Biochemist: The target is ribosome hibernation promoting factor from a Latescibacteria bacterium: MRVEITARHFELSDPLRQLVDKWVQKLERFDDRILDCQVVMDVEKHRKVAEVLVNTHGHVLRGKHESHDMYLSLDGAFEKIEAQLKRLGERLKDHRPEQ

The starting nanobody, numbered sequentially along its chain, is: EVQLLESGGGLVQPGGSLRLSCAASGFTFSDYAMSWVRQAPGKGPEWVSGISGDRRYLYYADSVQGRFTISRDNSKNTLYLQMNSLRAEDTAVYYCARDKGRIPGLSSSLGGIDSRGQGTLVTVSS

Predicted starting complex, target first:
Amino acid sequence: MRVEITARHFELSDPLRQLVDKWVQKLERFDDRILDCQVVMDVEKHRKVAEVLVNTHGHVLRGKHESHDMYLSLDGAFEKIEAQLKRLGERLKDHRPEQ
Amino acid sequence: EVQLLESGGGLVQPGGSLRLSCAASGFTFSDYAMSWVRQAPGKGPEWVSGISGDRRYLYYADSVQGRFTISRDNSKNTLYLQMNSLRAEDTAVYYCARDKGRIPGLSSSLGGIDSRGQGTLVTVSS
Repeated sequence: MRVEITARHFELSDPLRQLVDKWVQKLERFDDRILDCQVVMDVEKHRKVAEVLVNTHGHVLRGKHESHDMYLSLDGAFEKIEAQLKRLGERLKDHRPEQ
Repeated sequence: EVQLLESGGGLVQPGGSLRLSCAASGFTFSDYAMSWVRQAPGKGPEWVSGISGDRRYLYYADSVQGRFTISRDNSKNTLYLQMNSLRAEDTAVYYCARDKGRIPGLSSSLGGIDSRGQGTLVTVSS
């Protein structure tokens, strides 16, 4: 999968980049049909916002989370993506025809 | 020896486009992350964009996100920067830079960059 990373109003650190990479690896193990992933991180005063867009199975999945801590915001955004991926996979599995 | 040669700079009007190229030699190109760094007159260097050796990870500074596109052709040992919707603040000398690792350094301090070219001047007239 291709990953685009943007940091707005702050300089992206190596630890934050490594957290994104860890999540991307986790998502790849969960769904091997992901085409691309776009990650935008933004700082506005005391608010740290993370937004993740994932293109997979003909769908664009979106997760957004804000908090006082960018690490928490990244975790929250990616967890929403993971939940949507799980739900999408369960739908496909549950409606599979018999043998 | 590592050689990096930028080209494609010039004078362009606001809203215009330019494509920068960087010819690389003297190392295994695909093993290294590559970056574009720019330096406006009287300012320190500013990291602009980076790309991993396998082209999997693309990084953009906020100031260029949505307007600039980084790419590489590992069969031609060439790094590219497509610059669209150019603005006066994009005026700078643009440098092609090699990173020490497989993933670009994201610091403006250039701590991860071990080589850079001579640069190519981009001027966006007001």

Structural biologist: All structures and binding effects here are computed predictions, not measurements.

Biochemist: Round 1 is Y57F/L58I in CDR2. Y57 rests against target V3, I5 and D21, hydrogen bonding to D21. L58 touches target R2 and E4 and pairs its backbone with V3 and I5. What is the expected outcome?

Structural biologist: Probably much weaker binding, with no reliable pose. Phenylalanine lacks the hydroxyl for D21, and branched isoleucine may fit poorly beside the target strand, but either could be responsible. The starting sequence remains the working design.

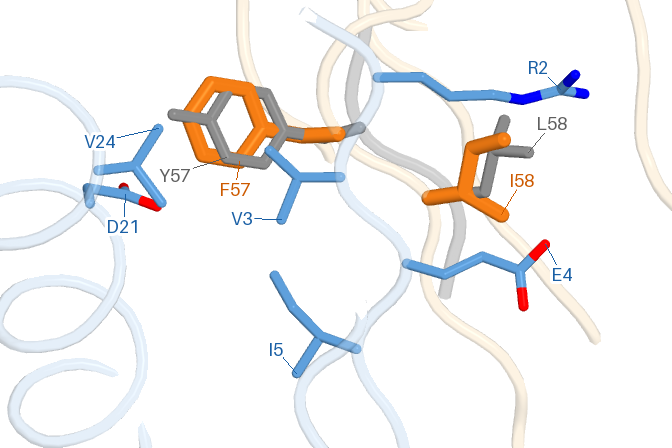
Y57F/L58I near target R2, V3, E4, I5 and D21, with old side chains gray, new ones orange and target residues blue. Throughout, dashed lines are the polar contacts of just the one model drawn; some don't hold up in repeat predictions, and the text doesn't count them.

Biochemist: L58D/L106F changes the same leucine and CDR3's L106, which touches target L12. Can I order it without worrying about losing binding?

Structural biologist: No, predicted binding drops sharply, and the placement is uncertain. Aspartate suits strands poorly and might repel target E4, though the phenylalanine could also contribute.

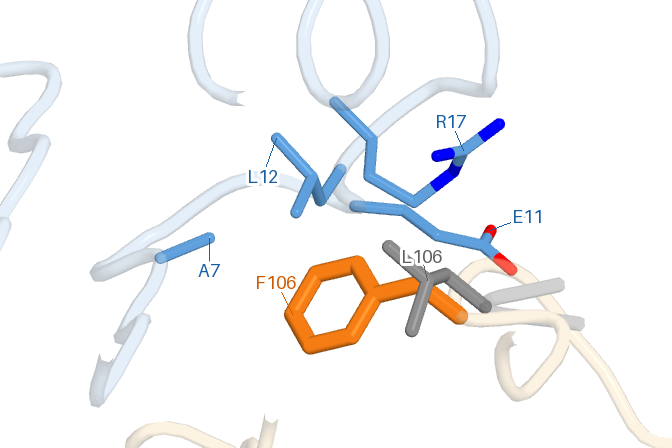
L106F, overlaid on the earlier pose, near target A7, E11, L12 and R17.

Biochemist: CDR3's S108 only grazes target E11. Can S108R be regarded as beneficial?

Structural biologist: No, it is predicted to be detrimental. Despite the nearby glutamate, no dependable pose emerges. Arginine may simply be too bulky here.

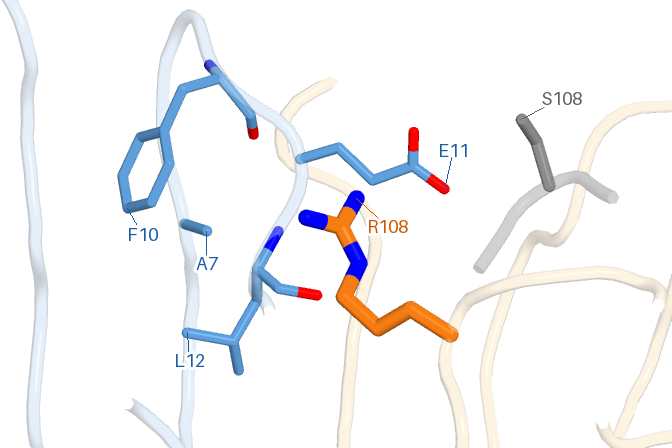
S108R, overlaid on the earlier pose, near target A7, F10, E11 and L12.

Biochemist: CDR2's R56 has a backbone hydrogen bond with target V3 and a salt bridge with E28. Would R56Y lose grip?

Structural biologist: Yes, its grip is expected to loosen. Its contacts are uncertain, but tyrosine cannot supply a positive charge for E28, which plausibly explains the loss.

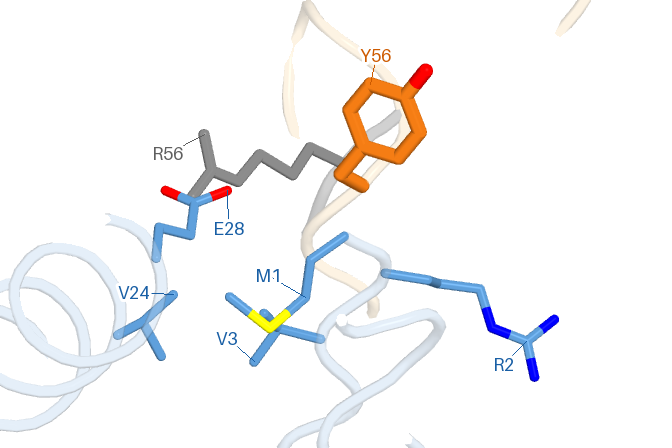
R56Y near target M1, R2, V3, V24 and E28.

Biochemist: CDR3's S107 hydrogen bonds to target E11. Claim: S107D binds better than the working design. Agree or disagree?

Structural biologist: Disagree; it is predicted to be about equal and is not kept. The aspartate makes no lasting target contact, suggesting that the serine's hydrogen bond is worth little.

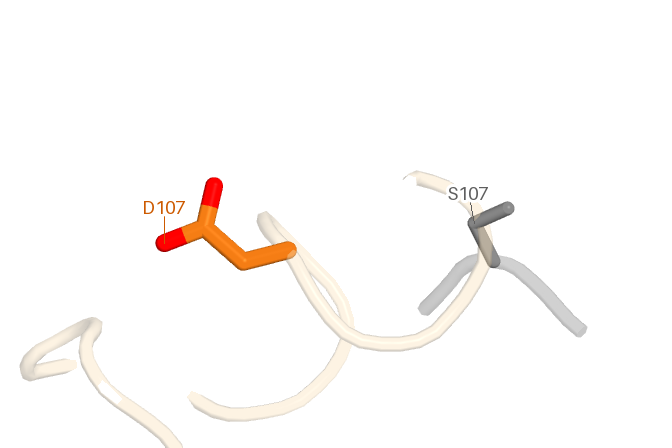
S107D, with the old binder overlaid on the new pose and no target residue close enough to draw.

Biochemist: Does L106Y, replacing the leucine against target L12, improve binding, or is it a liability?

Structural biologist: Neither; it is modelled as neutral, so leucine stays. The tyrosine only brushes target R17, and binder S107 loses its bond to target E11. Both original contacts seem dispensable.

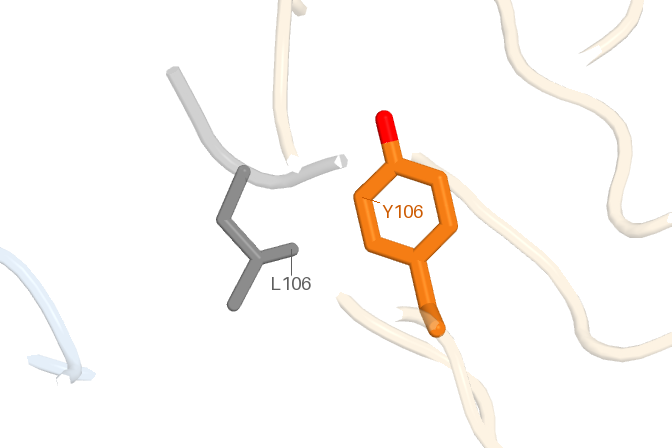
L106Y, with the old binder overlaid on the new pose and no target residue within drawing range.

Biochemist: In CDR2, R55 grazes target R2, while Y59 lies against target I5, L12 and R17. What do you expect from R55W/Y59A?

Structural biologist: Probably diminished binding, without a trustworthy pose. Removing the ring may uncover the hydrophobic patch at I5 and L12, although the tryptophan's effect cannot be separated out.

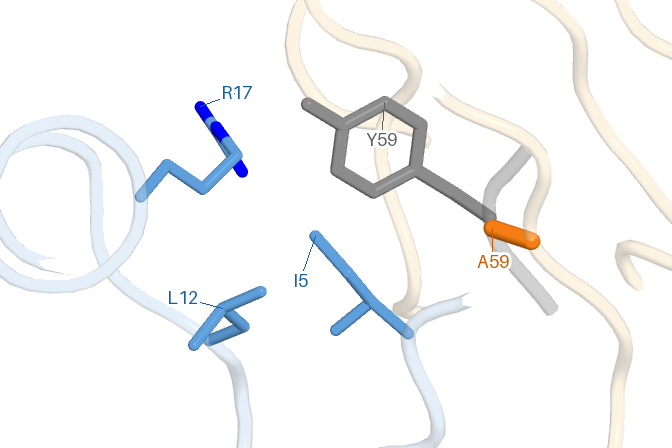
Y59A near target I5, L12 and R17.

Biochemist: R56D/S108N replaces the arginine paired with target E28 and the serine skimming target E11. Is it safe to order?

Structural biologist: No, binding is predicted to fall steeply, and no clear pose emerges. Aspartate would put a negative charge near E28, probably turning attraction into repulsion. The asparagine may add to the cost.

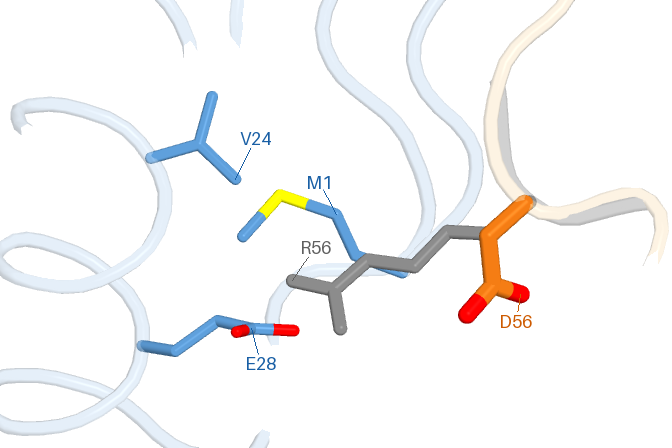
R56D, overlaid on the earlier pose, near target M1, V24 and E28.

Biochemist: S107G removes the side chain that hydrogen bonds to target E11. Is that beneficial?

Structural biologist: No, it is computed to be inconsequential, so serine stays. Glycine hardly reaches E11, again suggesting that this bond adds little.

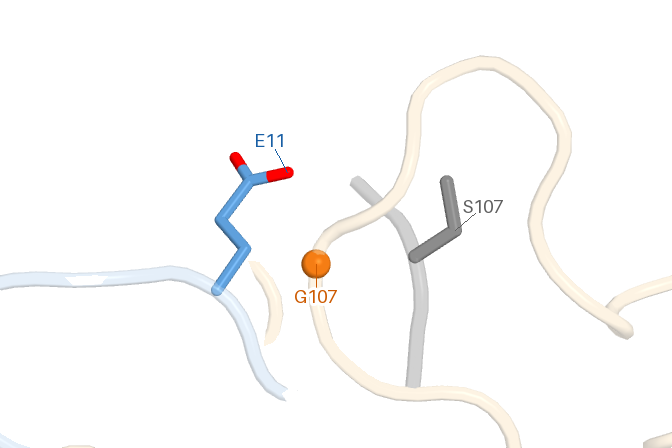
S107G beside target E11.

Biochemist: Round 10 is S52D/R56K in CDR2. S52 has no stable target contact, while R56 bonds to target V3 and E28. Would this variant lose grip?

Structural biologist: No, its predicted grip tightens, and it becomes the working design. K56 preserves the backbone bond and the salt bridge, and D52 adds a salt bridge to target R17. Binder Y57 now touches R17 too, while Y59 trades packing against it for a hydrogen bond. The added charge pair is the likeliest explanation, but neither substitution appears alone.

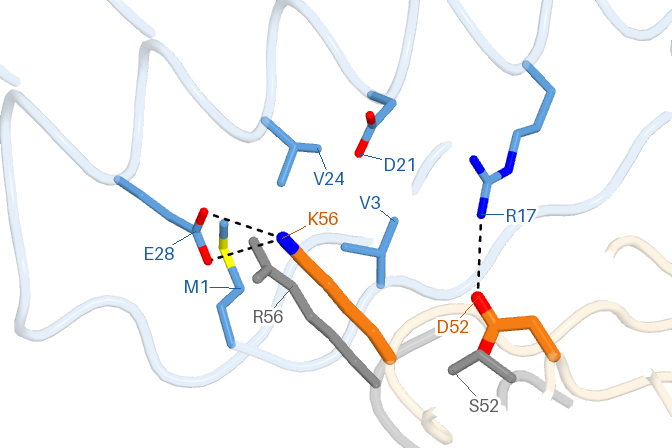
S52D/R56K near target V3, R17, D21 and E28.

Biochemist: CDR2's D54 makes no consistent target contact, and CDR3's I103 leans on target R17. Claim: D54N/I103Q binds better than the new working design. Agree?

Structural biologist: Agree, it is predicted to bind better, and both substitutions carry forward. Q103 still lies against R17 and also hydrogen bonds to it, as does the backbone of binder P104, while Y57 loses its R17 contact. A polar amide probably suits arginine better than a purely hydrophobic chain does. N54 stays out of steady contact, though removing a charge there could matter.

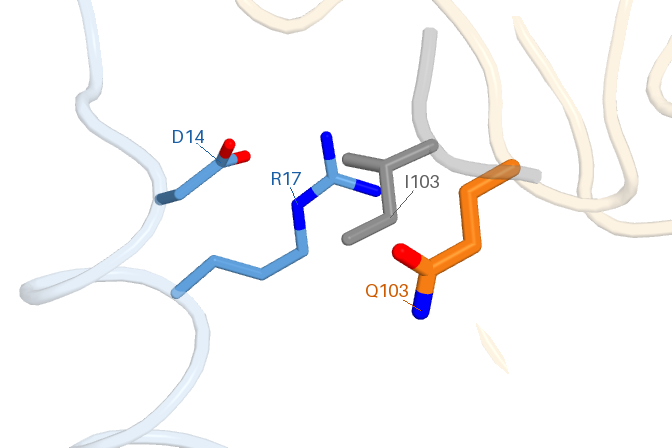
I103Q near target D14 and R17.

Biochemist: Binder L106 now touches target L12 and R17, and S107 touches and hydrogen bonds to target E11. Is L106G/S107K an improvement or a liability?

Structural biologist: Neither; the prediction is neutral, and the working design stands. G106 only skims L12 and R17, and K107 finds no steady partner. These side chains apparently contribute little.

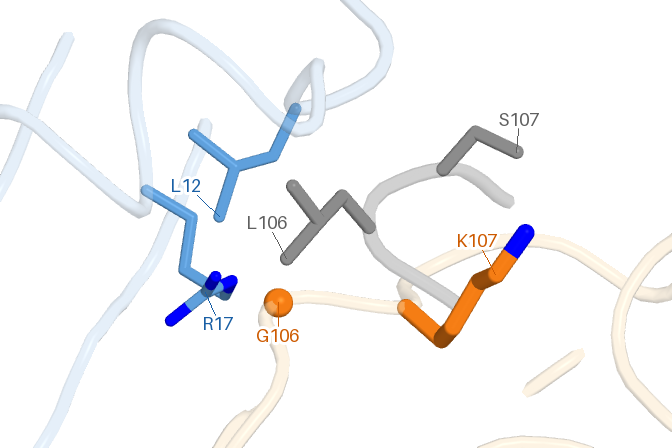
L106G/S107K near target L12 and R17, with the old binder overlaid on the new pose.

Biochemist: Y57I/L58Y replaces the tyrosine on target V3, I5 and D21 and the leucine on target R2 and E4. What is the expected outcome?

Structural biologist: Probably greatly diminished binding, with no credible pose. As in round 1, the hydroxyl for D21 disappears and the neighboring side chain changes shape. This stretch seems to need a close fit, though which position matters more is unresolved.

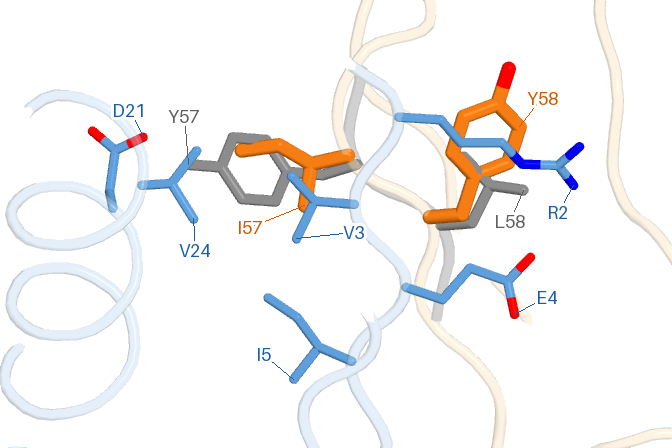
Y57I/L58Y near target R2, V3, E4, I5 and D21.

Biochemist: Binder Y59 contacts target I5, L12 and R17, and P104's backbone bonds to that same arginine. Can I order Y59W/P104Q without losing binding?

Structural biologist: No, predicted binding drops. W59 keeps I5 and R17 but loses L12, and Q104 has no stable contact. CDR3 rearranges its contacts: L106 leaves target L12 and bonds to R17 through its backbone, while S107 shifts its packing from target E11 to L12 and bonds to that backbone. The larger ring or the loss of proline's rigidity could be unsettling the loop.

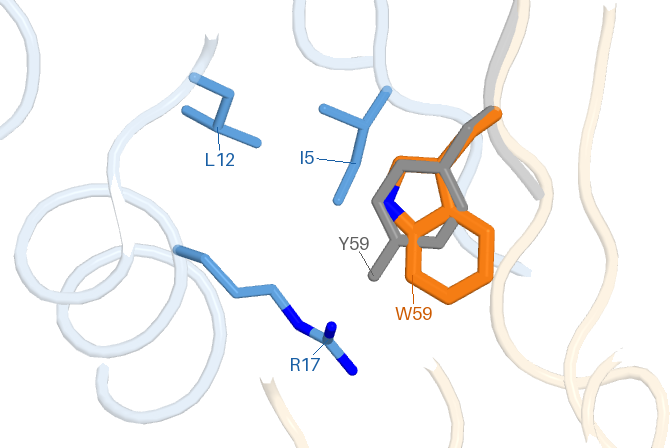
Y59W near target I5, L12 and R17.

Biochemist: CDR1's A33 has no persistent contact with the target. Can A33G be regarded as beneficial?

Structural biologist: Yes, it is predicted to be beneficial, and it joins the working design. Glycine makes no steady contact either, and binder S107 stops packing against target E11. The contacts do not explain the gain.

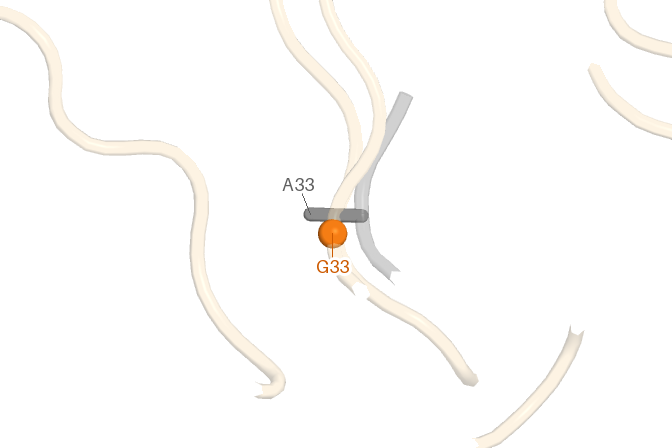
A33G, with no target residue close enough to draw.

Biochemist: Binder K56 holds target V3 through its backbone and E28 through its charge. Would K56G lose grip?

Structural biologist: Yes, the modelled grip loosens. Glycine loses both interactions, and a new salt bridge from binder R55 to target D21 apparently cannot compensate. Together with the tyrosine and aspartate variants, this suggests that position 56 needs a positive charge.

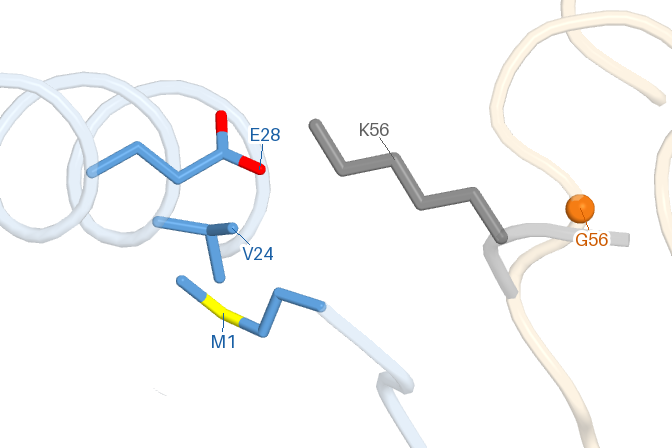
K56G near target M1, V24 and E28.

Biochemist: Binder Y59 now sits on target I5 and L12, and CDR3's G105 grazes target R17. Does Y59F/G105A improve binding, or is it a liability?

Structural biologist: It is a predicted liability and is not kept. F59 touches I5, L12 and R17, and A105 still grazes R17, so the contacts offer no clear cause. The missing hydroxyl or reduced loop flexibility might be involved.

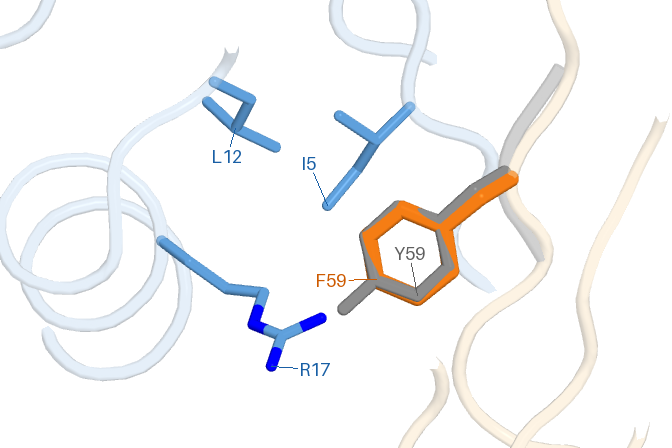
Y59F near target I5, L12 and R17.

Biochemist: Which design comes out best overall?

Structural biologist: The one carrying A33G/S52D/D54N/R56K/I103Q. It is predicted to bind far better than the start, with moderate confidence in its interface: EVQLLESGGGLVQPGGSLRLSCAASGFTFSDYGMSWVRQAPGKGPEWVSGIDGNRKYLYYADSVQGRFTISRDNSKNTLYLQMNSLRAEDTAVYYCARDKGRQPGLSSSLGGIDSRGQGTLVTVSS

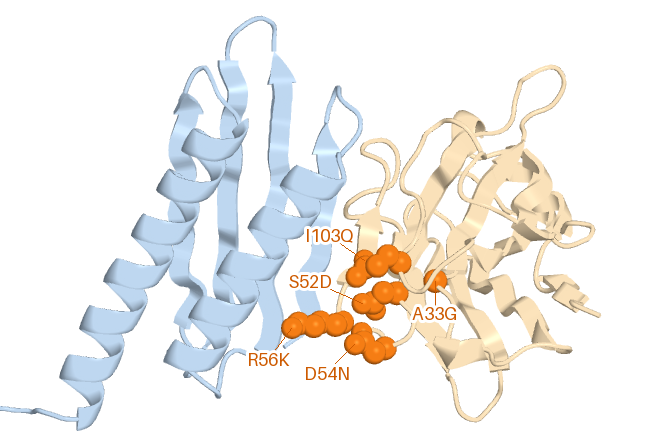
The final complex, with the target pale blue, the binder pale orange and side chains that differ from the start as orange spheres.

Biochemist: What does this target want from a binder?

Structural biologist: The predictions favor a strand that pairs with target V3 and I5 through the backbones of binder positions 56, 58 and 60. Along it, they favor lysine or arginine at 56 for target E28, tyrosine at 57 for target V3, I5 and D21, leucine at 58 against target R2, and tyrosine at 59 over target I5 and L12. The evidence for 57 to 59 comes only from paired substitutions. Framework D62 and Q65 engage target R8, but are never varied.

Polar partners around target R17 also look favorable, notably glutamine at 103. Aspartate at 52 arrives with a predicted gain too, although its salt bridge is not among the final contacts. Glycine at 33 is favored for unclear reasons, and positions 106 and 107 tolerate several replacements without benefit.

The predictions argue against removing or reversing the charge at 56, reshaping 57 to 59, or placing arginine at 108, and they suggest caution with the binder's P104 and G105.